# Mutating an antibody against a MoaD-related domain

The target is a molybdopterin cofactor biosynthesis MoaD-related C-terminal domain-containing protein from unclassified Chloroflexota, and this sequence may be just one domain of it. The site combines a helical surface, part greasy and part acidic, with neighboring loops and a short stretch of strand.

Target sequence: MFQHIYELRSMPLWLLQIYLEEVNGILQENGWYIGPGWRAKIEKMNDFHIGSLSVGQVRLEWWGDEVANKEILPKLEQKMIRAGG

The starting binder is an antibody Fv: VH: DVQLQESGPSLVKPSQTLSLTCSVTGDSISNSHWSWIRKFPGNRLEYMGYVTSRGNTLYNPSLKSRISITRDTSKNQYYLDLNSVTTEDTATYYCANGGLEYWGQGTLVTVSA VL: DIVLTQSPATLSVTPGNSVSLSCRASQSVHNNLHWYQQKSHESPRLLIKFASQLESGIPSRFSGSGSGTDFTLSINSVETEDFGMYFCQQSESPLFTFGGGTKLEIK

A model of the two together, with the target as the first chain:
Amino acid sequence: MFQHIYELRSMPLWLLQIYLEEVNGILQENGWYIGPGWRAKIEKMNDFHIGSLSVGQVRLEWWGDEVANKEILPKLEQKMIRAGG
Amino acid sequence: DVQLQESGPSLVKPSQTLSLTCSVTGDSISNSHWSWIRKFPGNRLEYMGYVTSRGNTLYNPSLKSRISITRDTSKNQYYLDLNSVTTEDTATYYCANGGLEYWGQGTLVTVSA
Amino acid sequence: DIVLTQSPATLSVTPGNSVSLSCRASQSVHNNLHWYQQKSHESPRLLIKFASQLESGIPSRFSGSGSGTDFTLSINSVETEDFGMYFCQQSESPLFTFGGGTKLEIK
Repeated sequence: MFQHIYELRSMPLWLLQIYLEEVNGILQENGWYIGPGWRAKIEKMNDFHIGSLSVGQVRLEWWGDEVANKEILPKLEQKMIRAGG
Repeated sequence: DVQLQESGPSLVKPSQTLSLTCSVTGDSISNSHWSWIRKFPGNRLEYMGYVTSRGNTLYNPSLKSRISITRDTSKNQYYLDLNSVTTEDTATYYCANGGLEYWGQGTLVTVSA
Repeated sequence: DIVLTQSPATLSVTPGNSVSLSCRASQSVHNNLHWYQQKSHESPRLLIKFASQLESGIPSRFSGSGSGTDFTLSINSVETEDFGMYFCQQSESPLFTFGGGTKLEIK
């Protein structure tokens, strides 16, 4: 499995959960989302600061096989970009 | 392009169930989450809730015992049921995608005896 | 619930002048604040997303600023087609809320 780490600004945790469901992820008791050939974990981070501005930040840890990273991860990435974050 | 269109009755009697359909074209409803919003007389907007691609829902707590949002992926439609309506439920009802980027045209539902 | 308070409730302006509309949140929404226009008998139209990002197809005379709790929609050189209602909406919480609106009308 190959790891990808995302630090997403302006992305609320609740929305990233919905996006993982939209790519057929199922939340497990241990806090991981599991899908075909992939797993992911999300967590809220401390706010990111640019001068006086404070921007929310979440971390996505993704592990996928070659098929998932080629066929599924780009769909998730598109959702994260279109939502602004 | 995603397009949404509301349909259903324009007049509902008090105590009945308000039932609306949103027909979606340009994408499969199984790929996204979907919303219902209403606008009361006097221009107040209220978010009613959503249904996810997996069928999970979030409802506005003010409506939680009366509202149901469901979907039929084979028809590419999702639905609003609002039980036990009163005249205070008179509003224009909109369907929209999850991010409220694309909206239907809206349908006025009047609750009156 | 996150309460959004818009001011003023009504704003009268002569076309060609510039205006600013305020939206204040009861708690931080970071930049998860969006602006909509709604004209009579139309659906809401997204203008600005994430506080400051202009939506595709929206004229450049519209702009947004702010973060946290204090947000502004600005219209430079108002045109006659700009009259109508303006709403802010937050997506910080999955229970979206809207401001009470500002009516922009001809002076």

Binder residues are labeled VH or VL, and all others belong to the target. Numbering runs sequentially along each chain, without an antibody numbering scheme. Every structure and binding effect here is a computed prediction, not a measurement.

At the start, VL CDR3 meets W14, while VH CDR1 and CDR2 cover I18, E21 and E22 along the same helix. VL CDR1 reaches S10, D47 and the strand around V55. Each round mutates the working design, the best one so far.

## Round 1: VL E92L

VL E92, in CDR3, hydrogen-bonds to W14 through its backbone. If VL E92L is tested, it is predicted to come out far behind the working design.

No reliable bound pose emerges. Leucine has the same backbone, so the original contact doesn't explain the loss.

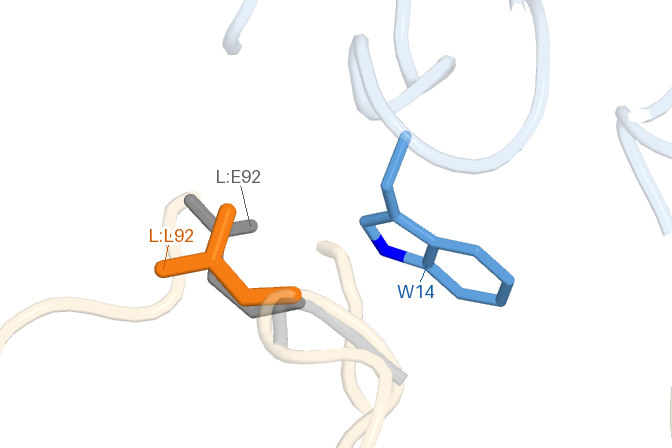
VL E92L near W14, with the old side chain gray, the new one orange and target residues blue. Only one of the repeated predictions is pictured each time, with dashes for its possible hydrogen bonds; only those that persist from model to model count as bonds in the text.

## Round 2: VH Y50V and VL S91E

VH Y50 in CDR2 rests against I18, and VL S91 in CDR3 makes a backbone hydrogen bond to W14. With VH Y50V and VL S91E, the modelled association seems to deteriorate.

The glutamate keeps that bond, presses against W14 and forms a salt bridge with R82, but the valine has no stable contact. Losing the ring over I18 may outweigh the gains, though either mutation could be responsible.

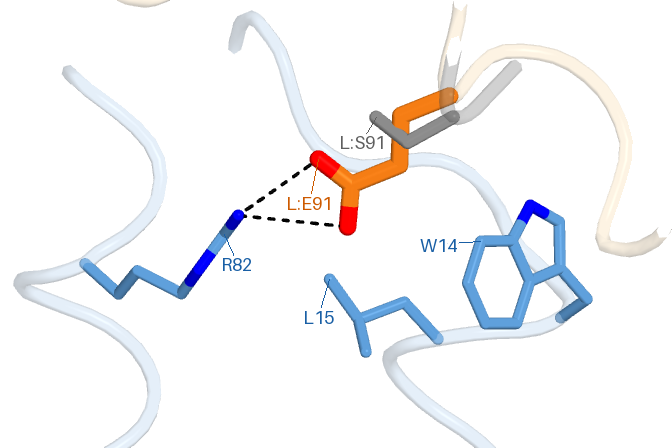
VL S91E with target residues W14, L15 and R82.

## Round 3: VH N31T

The backbone of VH N31, in CDR1, hydrogen-bonds to K79. VH N31T is predicted to preserve affinity.

Threonine makes the same bond, as you might expect of a main-chain contact. The working design keeps its asparagine.

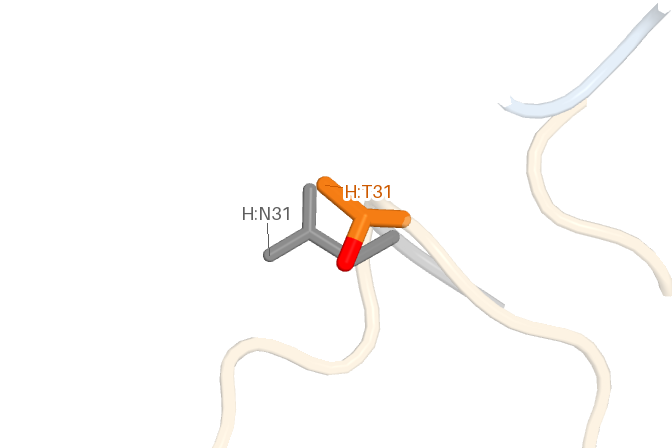
VH N31T, with no target residue close enough to draw.

## Round 4: VL H30Y

VL H30 in CDR1 hydrogen-bonds to D47 and lies against V55 and G56. The VL H30Y variant is expected to leave the antibody about as able to bind.

Tyrosine covers the same residues without the hydrogen bond, while VL N31 and VL N32 settle against S10 and P12. Extra packing may offset the lost bond. Histidine stays.

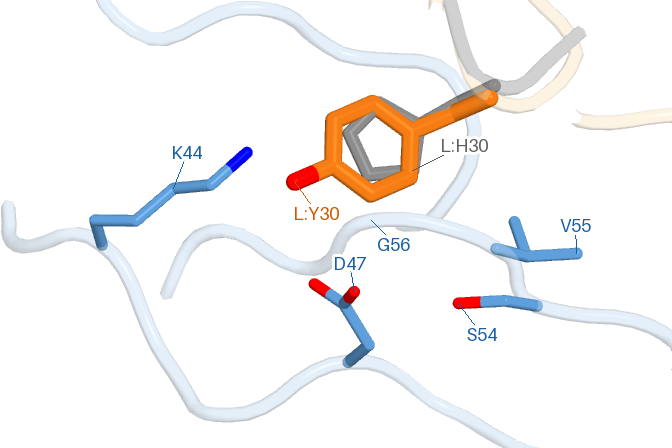
VL H30Y with D47, S54, V55 and G56 of the target.

## Round 5: VH R54E and VH N56Q

In CDR2, VH R54 lies against E21 and I26, and VH N56 grazes E21. Together, VH R54E and VH N56Q are computed to be strongly unfavorable for binding.

The complex has no dependable pose. Repulsion between the new glutamate and E21 is a plausible cause, but the longer glutamine could also contribute.

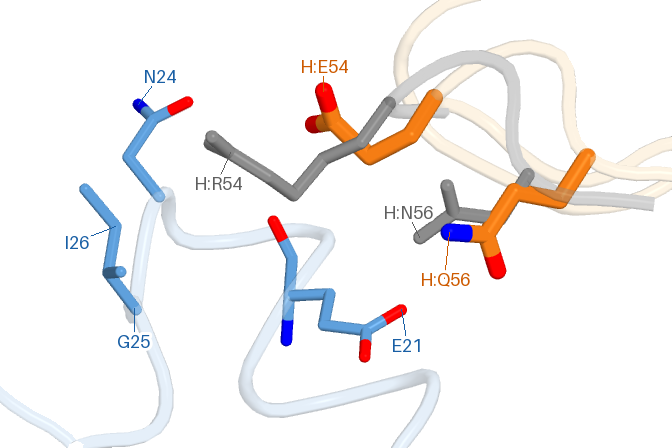
VH R54E and VH N56Q with E21, G25 and I26 of the target.

## Round 6: VL F96W

VL F96 in CDR3 sits against W14. If VL F96W is tested, the prediction is that it trails the working design badly.

The antibody finds no convincing placement. Both side chains are aromatic, so the space beside W14 may simply be too tight for the larger indole.

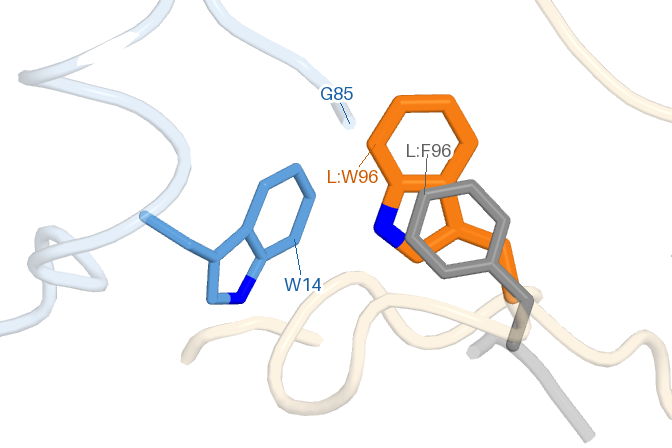
VL F96W with target residues W14 and G85.

## Round 7: VL P94T

VL P94, also in CDR3, nestles against W14. With VL P94T, predicted association deteriorates sharply.

The bound arrangement becomes uncertain. Proline restrains a loop and offers a nonpolar ring to an aromatic face, and threonine probably replaces neither function.

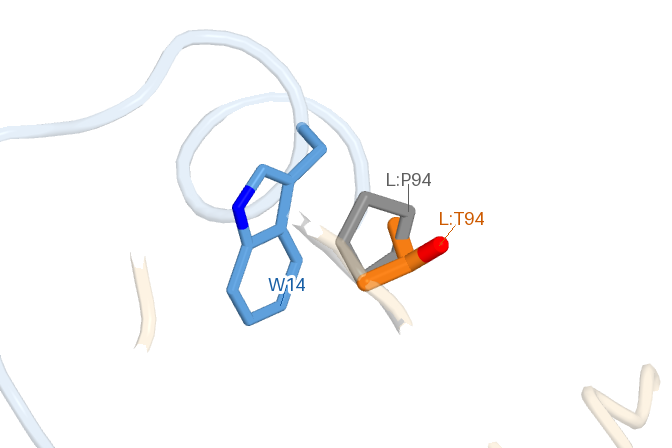
VL P94T beside the target's W14.

## Round 8: VH H33W and VH R54S

VH H33 in CDR1 touches I18 and hydrogen-bonds to E22 through both backbone and side chain. VH R54 lies against E21 and I26. The variant with VH H33W and VH R54S is predicted to enhance affinity greatly, and it becomes the working design.

Tryptophan gives up the side-chain bond to E22, keeps the backbone bond and spreads across W14, L15 and I18. Serine hydrogen-bonds to E21, and VH N56 now does too. Better cover of the greasy patch and a closer polar fit around E21 could both help, and this round cannot separate them.

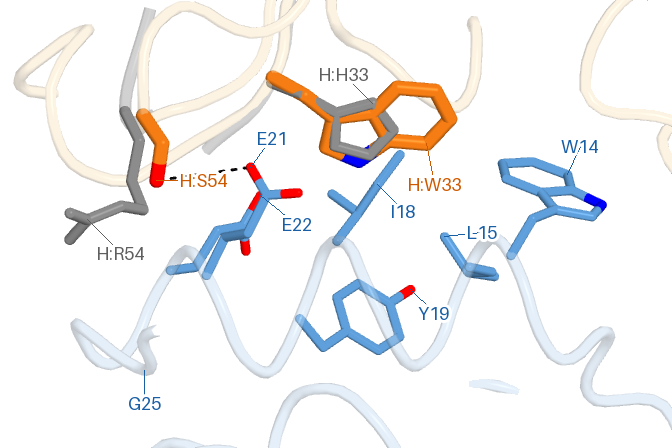
VH H33W and VH R54S with W14, L15, I18, E21 and E22 of the target.

## Round 9: VH S32T and VL P94L

VH S32 in CDR1 only brushes E22, while VL P94 rests on W14. The variant with VH S32T and VL P94L is expected to be far less able to bind.

No trustworthy pose results. Round 7 makes the lost proline the main suspect. If so, a greasy side chain is no substitute for its shape or stiffness.

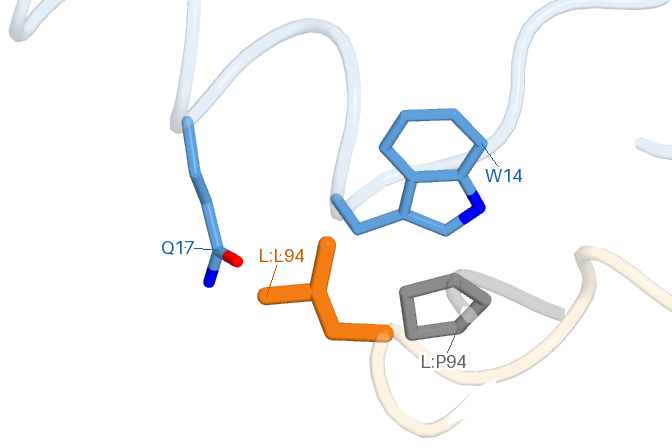
VL P94L with target residues W14 and Q17.

## Round 10: VH S32T and VH N56H

VH S32 skims E22, and VH N56 hydrogen-bonds to E21. Together, VH S32T and VH N56H are predicted to be neutral for binding, so neither is kept.

Threonine gains a hydrogen bond to E22, and histidine both bonds to E21 and leans on it. Threonine's apparent harmlessness here points further toward VL P94L as the trouble in round 9.

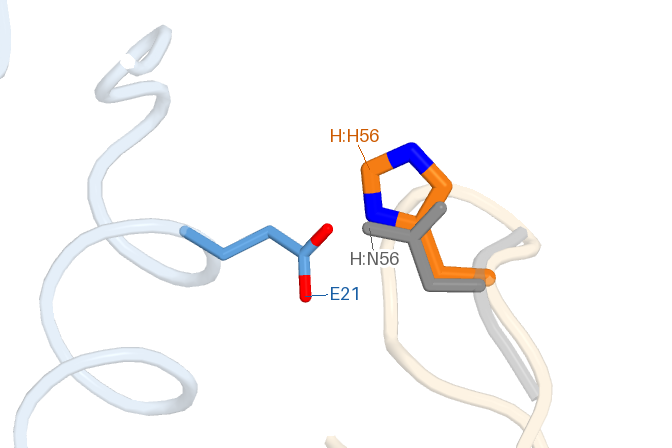
VH N56H beside the target's E21.

## Round 11: VH N56L

VH N56 still holds its hydrogen bond to E21. If VH N56L is tested, it is expected to land far behind the working design.

Leucine makes only glancing contact with E21. It is close to asparagine in size but cannot donate a side-chain hydrogen bond, as asparagine and histidine can. That suggests the carboxylate needs a polar partner here.

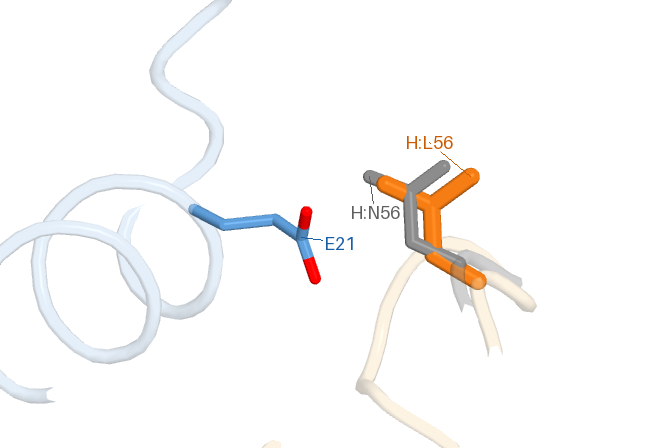
VH N56L beside the target's E21.

## Round 12: VH W33R

VH W33 covers W14, L15 and I18, with a backbone bond to E22. With VH W33R, the modelled association seems to hold.

Arginine keeps W14, I18 and the E22 bond, loses L15 and hydrogen-bonds to the backbone of G85. VL F50 picks up G84, while VH T52 lets go of I18. Reaching W14 may matter more than being aromatic, or the new bond may compensate for lost packing. Tryptophan stays.

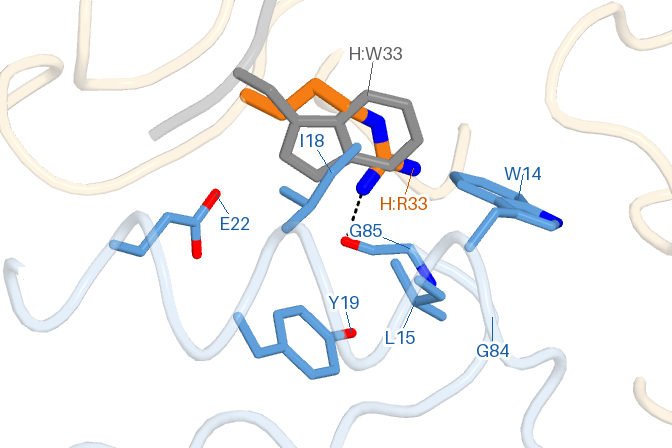
VH W33R with W14, L15, I18, E22 and G85 of the target.

## Round 13: VL N32R

VL N32 in CDR1 lightly touches S10 and P12. VL N32R is predicted to lower affinity severely.

The model yields no credible complex. A long, charged side chain probably has trouble fitting against this small, uncharged stretch of loop.

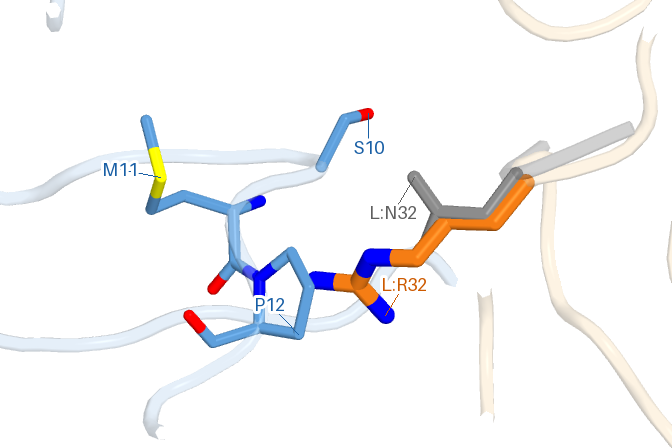
VL N32R laid onto the working design's pose, with S10, M11 and P12 of the target.

## Round 14: VL Q53S

VL Q53 in CDR2 just reaches G84 and G85 at the target's C-terminus. The VL Q53S variant is expected to leave the antibody about equally able to bind, and is not adopted.

Serine retains only a faint contact with G85. This edge position appears to contribute little with either residue.

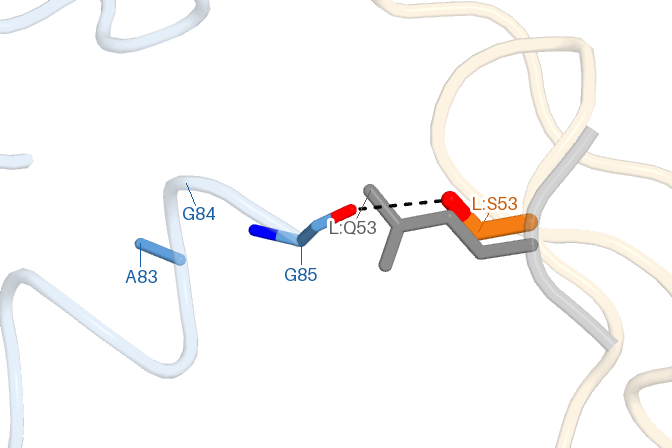
VL Q53S with A83, G84 and G85 of the target.

## Round 15: VH Y50F and VL S91G

VH Y50 rests on I18, while VL S91 now only grazes P12 and W14. The combination of VH Y50F and VL S91G is computed to be neutral for binding, and the working design is unchanged.

Phenylalanine keeps the I18 contact, glycine remains marginal, and VL F50 gains contact with S10. Alongside round 2, this suggests the ring at VH 50 matters more than its hydroxyl, although both rounds also change VL 91.

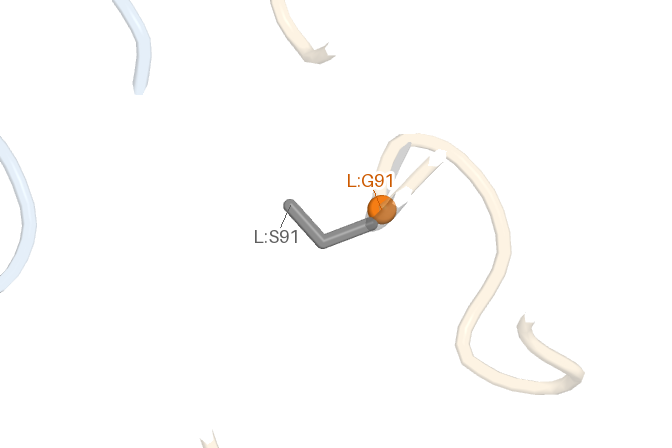
VL S91G, with no target residue near enough to show.

## Round 16: VL N31L

VL N31 in CDR1 hydrogen-bonds to S10. If VL N31L is tested, it is predicted to come out ahead, so it joins the working design.

Leucine loses that bond and only brushes S10 and L53. Elsewhere, VH S54 settles against E21 and VL F50 against G84. A nonpolar neighbor may suit L53, but these light contacts don't fully explain the gain.

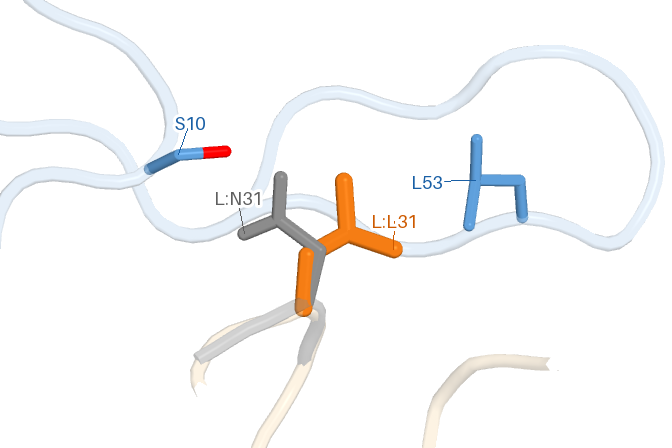
VL N31L with target residues S10 and L53.

## Round 17: VL N32L

VL N32 has only slight contact with S10 and P12. With VL N32L, the modelled association seems to improve, and the mutation is carried forward.

Leucine sits firmly against both residues. It likely fills the gap beside the nonpolar ring of P12 without the length and charge of arginine in round 13.

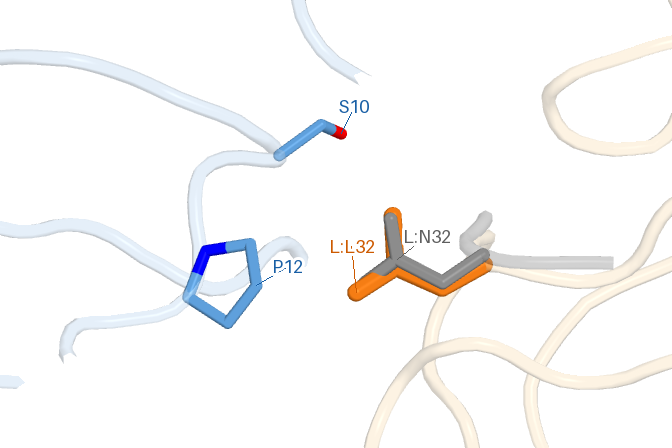
VL N32L with target residues S10 and P12.

## Round 18: VH S32R

VH S32 remains at the fringe of E22. VH S32R is predicted to preserve affinity, and serine stays.

Arginine also hardly meets E22 and forms no salt bridge. An opposite charge nearby seems to add little unless it is positioned to pair up.

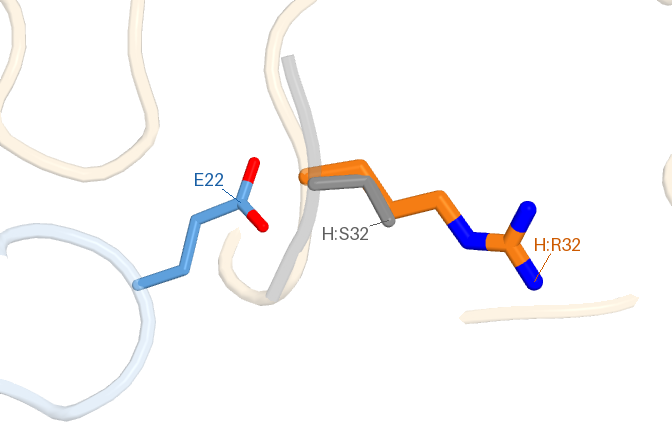
VH S32R beside the target's E22.

## The resulting design

The best design carries VH H33W, VH R54S, VL N31L and VL N32L: VH: DVQLQESGPSLVKPSQTLSLTCSVTGDSISNSWWSWIRKFPGNRLEYMGYVTSSGNTLYNPSLKSRISITRDTSKNQYYLDLNSVTTEDTATYYCANGGLEYWGQGTLVTVSA VL: DIVLTQSPATLSVTPGNSVSLSCRASQSVHLLLHWYQQKSHESPRLLIKFASQLESGIPSRFSGSGSGTDFTLSINSVETEDFGMYFCQQSESPLFTFGGGTKLEIK

It is predicted to bind far better than the starting antibody, and its interface is modelled with confidence. In this complex, VL L31 rests against L53, and VH T52 and the backbone-contacting VH S53 add hydrogen bonds around E21.

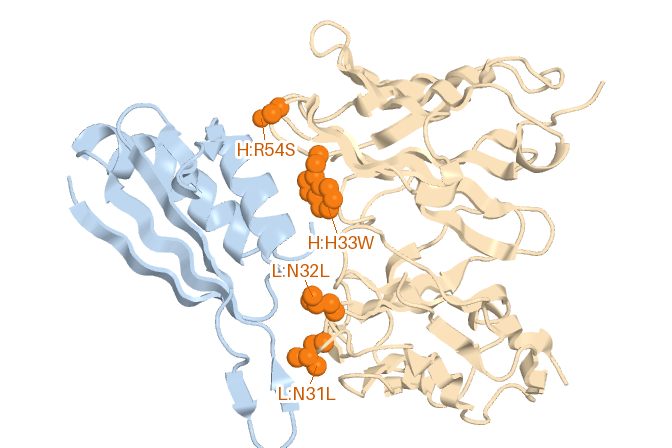
The whole final complex, with the target pale blue, the binder pale orange and side chains that differ from the start as orange spheres.

## What this target wants

The predictions favor a close nonpolar fit around W14, L15 and I18. That means keeping VL P94 and VL F96, a large side chain at VH 33 (tryptophan, or arginine), and probably an aromatic ring at VH 50. VL E92 is also worth keeping, though its role is unclear.

Around E21, they favor hydrogen-bond donors: asparagine or histidine at VH 56, and serine at VH 54, whose benefit is seen only together with VH W33. Near S10, P12 and L53, they favor leucine at VL 31 and VL 32. VH 31, VH 32, VL 30 and VL 53 tolerate the substitutions tried without a predicted gain.

The models argue against replacing VL P94, enlarging VL F96, and placing leucine at VL 92 or VH 56 or arginine at VL 32. An acidic residue at VH 54, next to E21, is probably best avoided too.